The target was a GntR-family transcriptional regulator from Bacillota, possibly a single domain of it.

Target sequence: MIIKIDSISQIPIYLQLRNEIVRGLGLGLLERGEELPAIRKIADELNINPMTVQKTFNILKAEGFIEIDRRSGARIYRDGNLKDKNFIESLRNQVIEAKARGYSFDDILKVLEEVRDV

Starting nanobody, numbered sequentially along the chain: EVQLVESGGGLVQAGDSLRLSCTASGRIDSFYAVAWFRQAPGKEREFVSVIKIRGGAADYADSVRGRFSISADSAKNTVYLQMNSLKPEDTAVYYCAVSTSSSGLLLFLPSEYDHWGQGTQVTVSS

This is the structural model for those sequences.
């Protein structure tokens, strides 16, 4: 998958990398149970601090997206799902904010249609 | 040894379409991903598109998103790149490459690919 890191963005690099990995999983570019490359390899190839990659992995583990084993490294979660009511409520609040920003319902539906078949 | 043969390149005018093919000597089912890269004169090889053989998930460079489509036909051991609305900027040698990697994370990098084709020239005149 393409990973874009913008070093001049206001968004911290570790959060950008977390968002790219979660996006890859949602789009099927990363599969459940898939091993991730070593932290040093990711850091070297993306030209970022290894501690930034480590922080990203810690956040992904805390959110349940990855499992970390000291011997075999990081892997995408295998079993169950990560559904919860807090995520659905957050999604609802984003739709409400879109309305406050002036987006029509048809604008919101177009966004949903763009991601439906990925 | 895996061998990859690209075909379908040629000279076309801006706005035209071309379909590139990449045929493997072995079964493509054994690969994790197949990608297209391109190299224009005096430039580094750049990522174009990738498809994961299992599941068919695909990704595209921003410069080609919405114009190019990658697909696989496992029965023919072939990966296709449909290139629509071609622009002079698309002029390059196009290479297919295969990865046996176990991760999709870094598949935009040429270093993640184990075997490469010889390339096929695409020339788009204005």
């Amino acid at each position: 998958m393409i990973i874009k890191i913008d070093s001049i963005s206001q968004i911290p690099i570790y959060l950008q990398l977390r968002n790219e990995i979660v996006r890859g999983l949602g789009l099927g570019l990363l599969e459940r149970g898939e091993e991730l490359p070593a932290i040093r390899k990711i850091a070297d190839e993306l030209n970022i601090n290894p501690m930034t990659v480590q922080k990203t992995f810690n956040i992904l583990k805390a959110e349940g997206f990855i499992e970390i084993d000291r011997r075999s490294g990081a892997r995408i979660y295998r079993d169950g799902n990560l559904k919860d009511k807090n995520f659905i409520e957050s999604l609802r609040n984003q739709v409400i904010e879109a309305k406050a920003r002036g987006y029509s319902f048809d604008d919101i539906l177009k966004v949903l249609e763009e991601v439906r078949d990925v | 040894e895996v061998q990859l043969v690209e075909s379908g390149g040629g000279l076309v005018q801006a706005g035209d379409s071309l379909r590139l093919s990449c045929t493997a000597s072995g079964r493509i089912d054994s690969f994790y991903a197949v990608a297209w890269f391109r190299q224009a004169p005096g430039k580094e090889r750049e990522f174009v598109s990738v498809i994961k053989i299992r599941g068919g998930a695909a990704d595209y460079a921003d410069s080609v998103r919405g114009r190019f489509s990658i697909s696989a036909d496992s029965a023919k051991n072939t990966v296709y790149l449909q290139m629509n609305s071609l622009k002079p900027e698309d002029t390059a040698v196009y290479y297919c490459a295969v990865s046996t990697s176990s991760s999709g994370l870094l598949l935009f990098l040429p270093s993640e690919y184990d075997h490469w084709g010889q390339g096929t020239q695409v020339t788009v005149s204005s």

All structures and outcomes described here are model predictions, not experimental results.

## Candidate 1: L105I

The first replacement, L105I, altered a CDR3 leucine that sat against the target's M1, I3, I21, L30, P37 and I42. When it came to predicted binding, the candidate stayed about where the starting design was, so the start remained the current lead. Isoleucine kept the contacts with I3, I21 and P37 but not the others. A similarly sized hydrophobic side chain apparently filled enough of this nonpolar pocket.

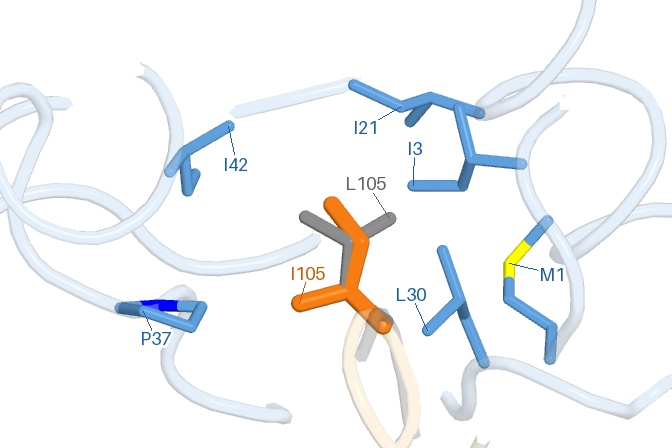
L105I among target M1, I3, I21, L30, P37 and I42, with the old side chain gray, the new one orange and target residues blue. These views use one predicted model apiece and draw its polar contacts as dashes; a bond that most other predictions lack is treated as absent in the text.

## Candidate 2: F108P

F108P put proline in place of a CDR3 phenylalanine resting on target I2, I3 and L46. Checked in silico, it looked like a major downgrade and was dropped. The complex could not be modelled with confidence. Proline removes the aromatic ring and restricts the backbone, and either change could have been responsible.

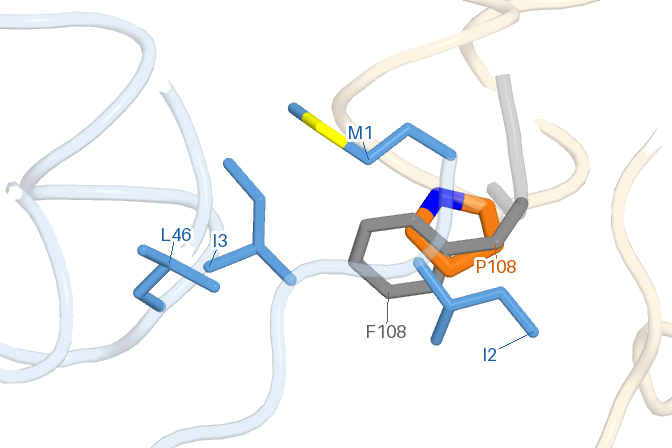
F108P beside target M1, I2, I3 and L46.

## Candidate 3: L109K

The CDR3 leucine changed in L109K lay against E45, an acidic residue on a target helix. In this variant, predicted recognition of the target improved, and it became the current lead. Lysine still lay along E45, but added a salt bridge to it and a hydrogen bond to its backbone. The binder's S111 also gained a hydrogen bond to E45. Lysine probably suited the site because its long stem preserved the packing while its tip complemented the charge.

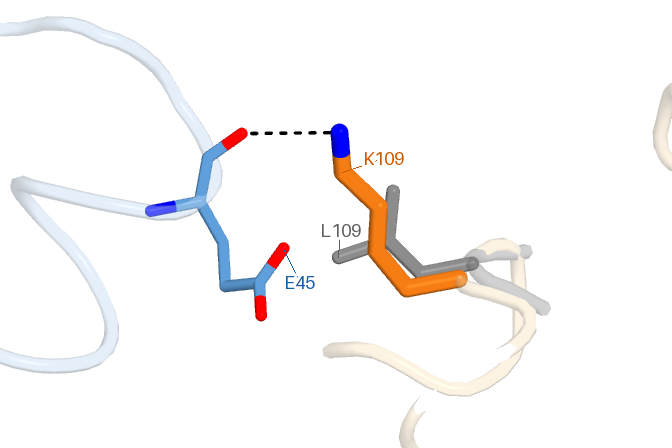
L109K beside target E45.

## Candidate 4: R54S

R54S shortened a CDR2 arginine that had formed a salt bridge with target E31 in the starting model but only grazed it in the current lead. The result was near parity in predicted affinity, and arginine stayed. Serine likewise made little contact with E31, which suggested that this peripheral pairing contributed little.

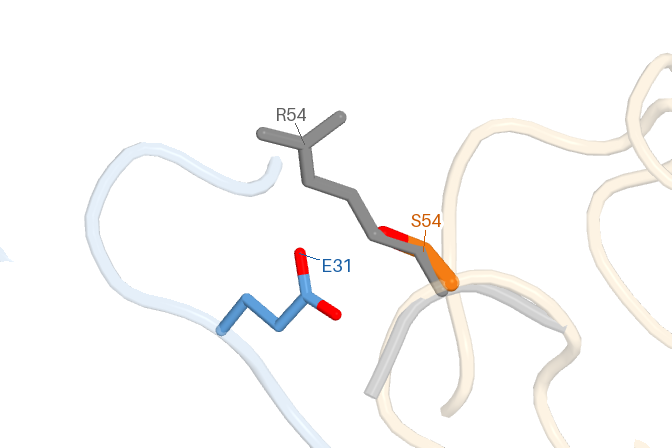
R54S beside target E31.

## Candidate 5: G104V

G104V added a branched side chain to a CDR3 glycine whose backbone was hydrogen-bonded to target E34 and to the backbone of M1. The variant's modelled binding underperformed the current lead, and it was set aside. Valine touched target L30 and E34, but both backbone bonds disappeared, and the binder's K52 lost contacts with target G28, L29 and E31. The side chain probably prevented the loop from lying close against the target.

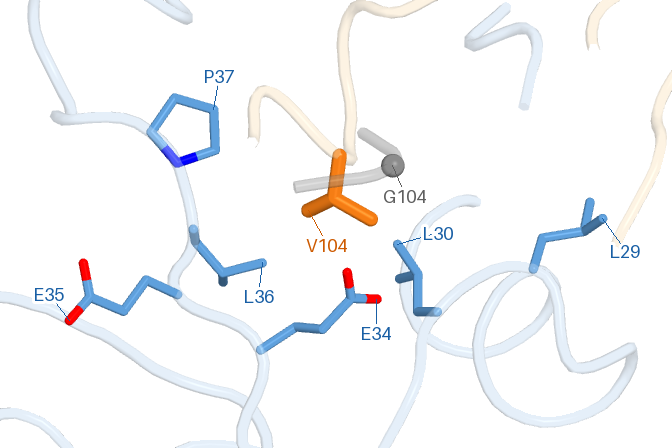
G104V near target L29, L30, E34, E35, L36 and P37.

## Candidate 6: G104Q

G104Q tried a longer, flexible, polar side chain at the same glycine, with its backbone links to target M1 and E34. Here, predicted binding got worse, so the current lead stood. Glutamine preserved both links and leaned on target L29 and L30, but the binder's K52 and A57 lost contacts with target G28 and L29. Keeping the backbone bonds was thus not enough, and the added bulk may have displaced the neighboring CDR2.

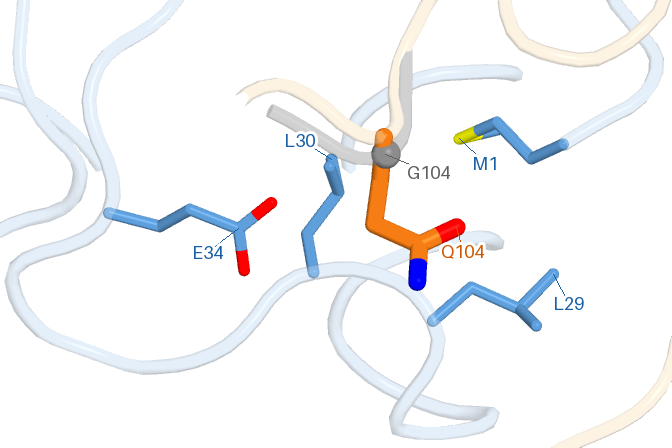
G104Q near target M1, L29, L30 and E34.

## Candidate 7: L105S

L105S placed a small polar residue where the binder's leucine filled the pocket of target M1, I3, I21, L30, P37 and I42. The computed result was a downgrade, and leucine was kept. Serine only brushed M1 and P37, and the nearby binder residue S103 lost its hydrogen bond to target E34. Taken with the tolerated isoleucine, this suggested that the pocket needed hydrophobic bulk more than an exact shape.

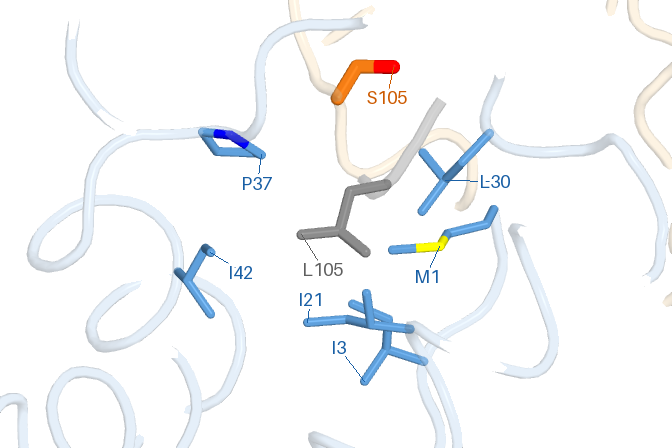
L105S among target M1, I3, I21, L30, P37 and I42.

## Candidate 8: G104K

G104K brought a positive charge to the CDR3 glycine that bonded to target M1 and E34. Predicted recognition was far poorer than in the current lead, and the replacement was discarded. Both backbone bonds were lost, and the lysine ended up near the target's positively charged K41 without pairing with E34. Charge repulsion may have compounded the difficulty of fitting a side chain here.

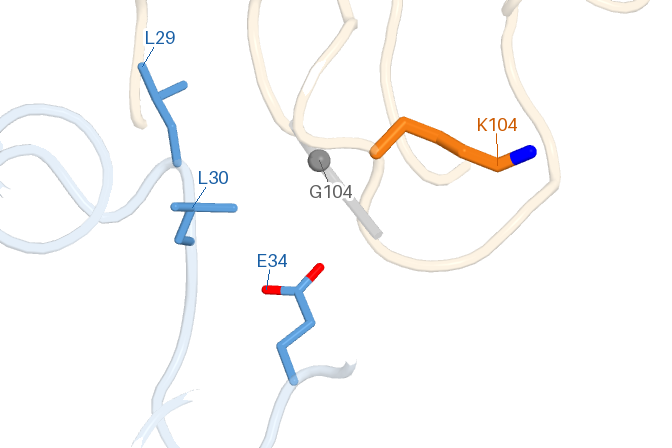
G104K near target L29, L30 and E34.

## Candidate 9: G104D

G104D gave that glycine the opposite charge, right beside its bonding partner, target E34. The variant showed a large loss of predicted affinity and was not kept. Aspartate retained the backbone bonds and touched target L29, L30 and E34, but set its charge against that of E34. The binder's Y32 lost its hydrogen bond to E34, and K52 lost its salt bridge there. Every side chain tried at 104 had fared worse than glycine, the charged ones most of all, pointing to a cramped site with little tolerance for charge.

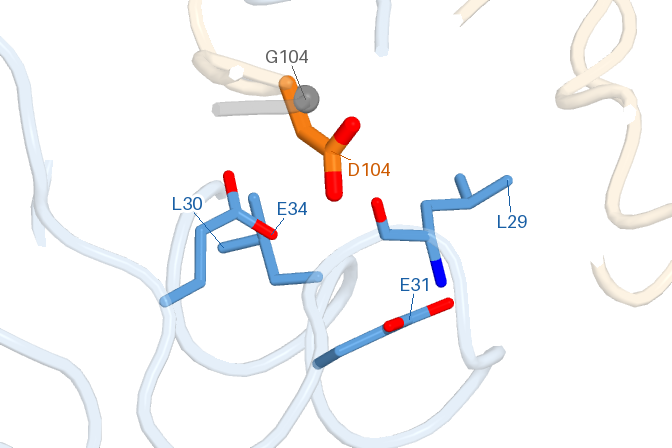
G104D near target L29, L30, E31 and E34.

## Candidate 10: L106Y

L106Y enlarged a CDR3 leucine that lay across target P37, K41 and E45. Its predicted binding fell short of the current lead's, so leucine remained. Tyrosine kept P37 and E45 but traded K41 for I42, while the binder's S103 lost its hold on target E34. The rigid ring may have fitted this helix surface less well and nudged the loop out of place.

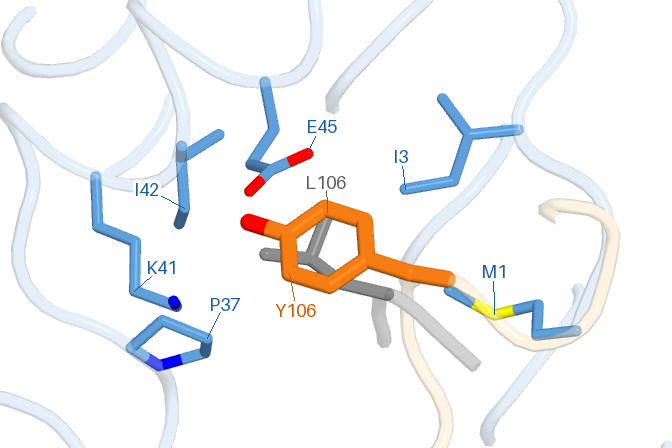
L106Y near target M1, I3, P37, K41, I42 and E45.

## Candidate 11: S102Y

S102Y replaced a CDR3 serine that only skimmed the target's loop residues E34 and E35. With tyrosine there, modelled binding stayed roughly where it was, and the current lead was unchanged. The ring settled against E35, while small contacts came and went elsewhere. This edge of the interface seemed to have room for bulk without rewarding it.

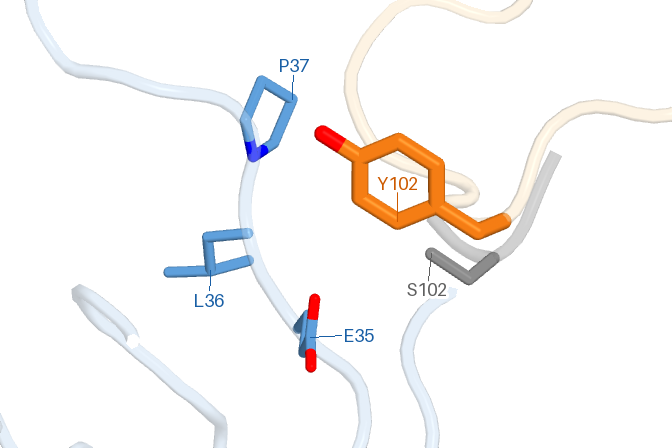
S102Y near target E35, L36 and P37.

## Candidate 12: D59Y

D59Y changed a CDR2 aspartate that hydrogen-bonded to the backbone of target I2 and touched L29. In silico it looked like a downgrade, and it was dropped. Tyrosine gave up the I2 bond, lay against target M1, L27 and L29, and bonded to the backbones of L27 and L29. Meanwhile, the binder's G104 lost its backbone bond to M1, and A57 came away from L29. The new contacts may have come at the expense of better-placed ones.

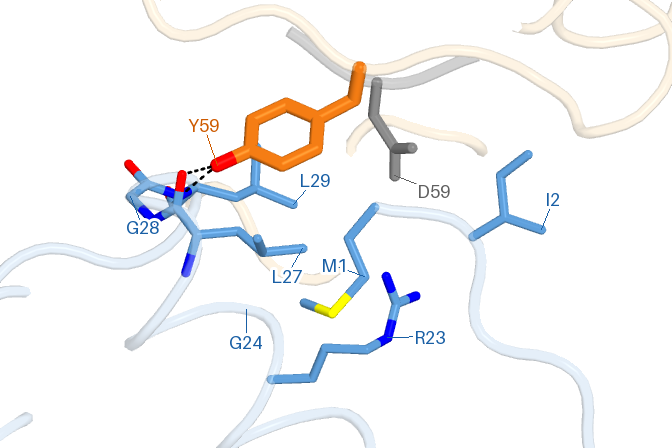
D59Y near target M1, I2, R23, G24, L27, G28 and L29.

## Candidate 13: D59W

D59W put a still larger ring in place of the aspartate that contacted target I2 and L29. Predicted recognition was about equal to that of the current lead, which was retained. Tryptophan rested on target M1 and L29 and also gave up the I2 bond, so neither size nor the loss of that bond alone explained the tyrosine result. The binder's G104 kept its bond to M1 this time, a possible reason for the difference, although K52 and A57 lost some contacts.

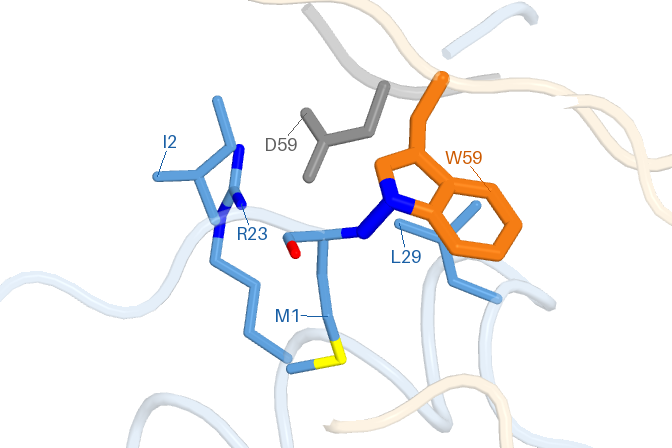
D59W near target M1, I2, R23 and L29.

## Candidate 14: F108M

F108M exchanged the CDR3 phenylalanine, which in the current lead covered target M1, I2, I3 and L46, for a flexible hydrophobic residue. Predicted affinity was close to parity, and phenylalanine stayed. Methionine held M1, I2 and I3, and the binder's L106 picked up L46, though K109 lost its salt bridge to target E45. An aromatic ring therefore seemed dispensable, and proline's earlier result more likely reflected lost reach or a distorted backbone.

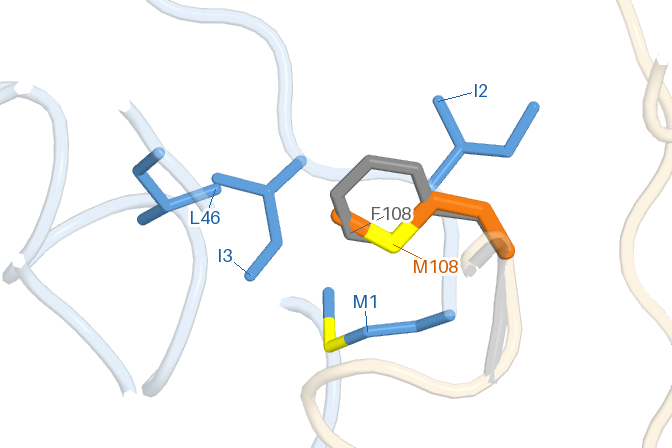
F108M beside target M1, I2, I3 and L46.

## Candidate 15: L106A

L106A trimmed the CDR3 leucine spanning target P37, K41 and E45 to a methyl side chain. The variant's computed binding fell far below the current lead's, and it was discarded. No reliable binding arrangement emerged, so the effect could not be traced to particular contacts. With tyrosine also disfavored, the site appeared to prefer a medium-sized aliphatic residue.

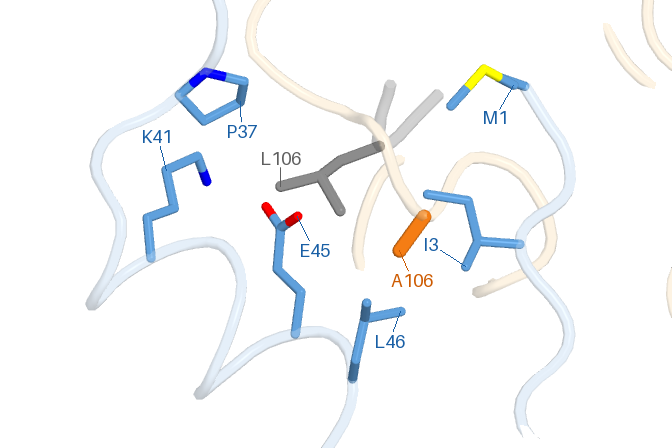
L106A near target M1, I3, P37, K41, E45 and L46.

## Candidate 16: G55N

G55N added an amide side chain to a CDR2 glycine that had no consistent contact with the target. Predicted binding got better, and this candidate became the current lead, carrying L109K with it. Asparagine hydrogen-bonded to the backbone of target G28, while the binder's K52 gave up its own bond there and D59 gained contact with target M1. Asparagine may have been the better-placed partner for G28, though this exchange of bonds only partly explained the gain.

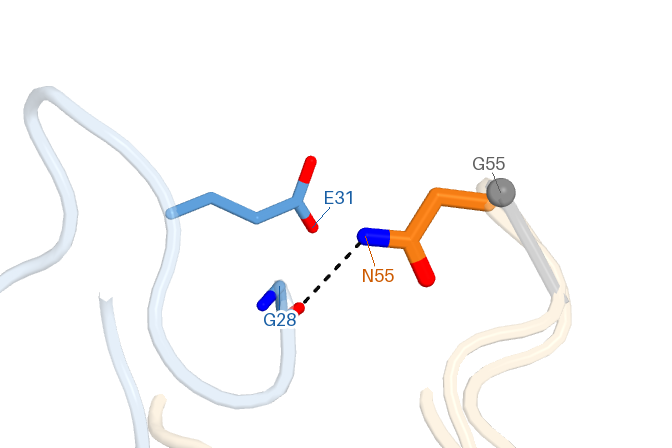
G55N near target G28 and E31.

## Candidate 17: D114P

D114P introduced proline at a CDR3 aspartate that made no lasting contact with the target. Checked computationally, it looked like a wash and was not adopted. Proline made no steady contact either. Unlike position 108, this position lay away from the interface, which probably explained its tolerance.

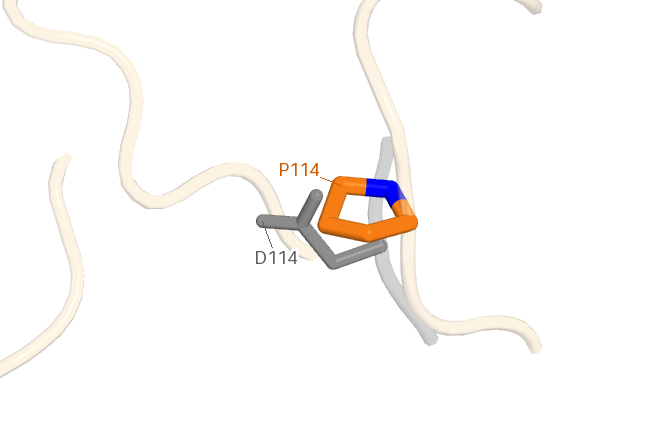
D114P, with no target residue close enough to be drawn.

## The resulting design

The best design overall was candidate 16, combining L109K and G55N. It was predicted to bind better than the starting nanobody, with moderate confidence in the modelled interface.

Final sequence: EVQLVESGGGLVQAGDSLRLSCTASGRIDSFYAVAWFRQAPGKEREFVSVIKIRNGAADYADSVRGRFSISADSAKNTVYLQMNSLKPEDTAVYYCAVSTSSSGLLLFKPSEYDHWGQGTQVTVSS

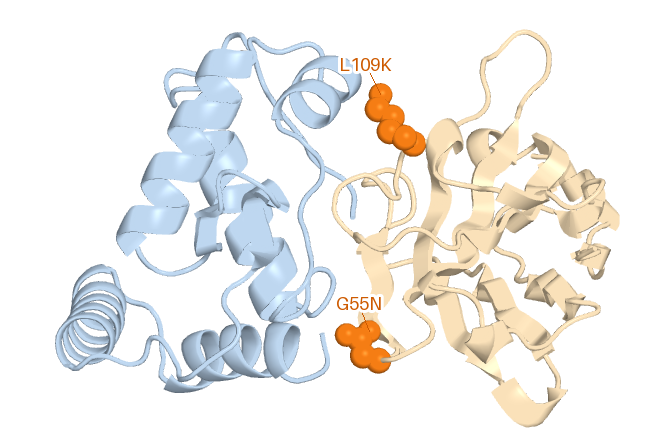
The final complex, with the target pale blue, the binder pale orange and the side chains that differ from the start as orange spheres.

## What this target wants from a binder

The predictions favored a hydrophobic CDR3 core. Binder position 105 needed leucine or isoleucine in the pocket around target I3, I21 and P37. Position 106 did best with leucine across P37, K41 and E45, and position 108 accepted phenylalanine or methionine against the target's N-terminal residues. Just before them, position 104 called for glycine, with its backbone bonded to target M1 and E34.

Around that core, the predictions favored well-placed polar partners: lysine at binder position 109 for target E45, and asparagine at 55 for the backbone of G28. The binder's Y32 and K52 engaged target E34, E112 paired with K41, and D62 paired with K4, but none was tested by replacement. Position 59 accepted aspartate or tryptophan, and the replacements at 54, 102 and 114 made little difference.

The predictions argued against any side chain at binder position 104, especially a charged one, and against serine at 105, alanine or tyrosine at 106, proline at 108 and tyrosine at 59. They favored added contacts only where the close fit of CDR3 was preserved.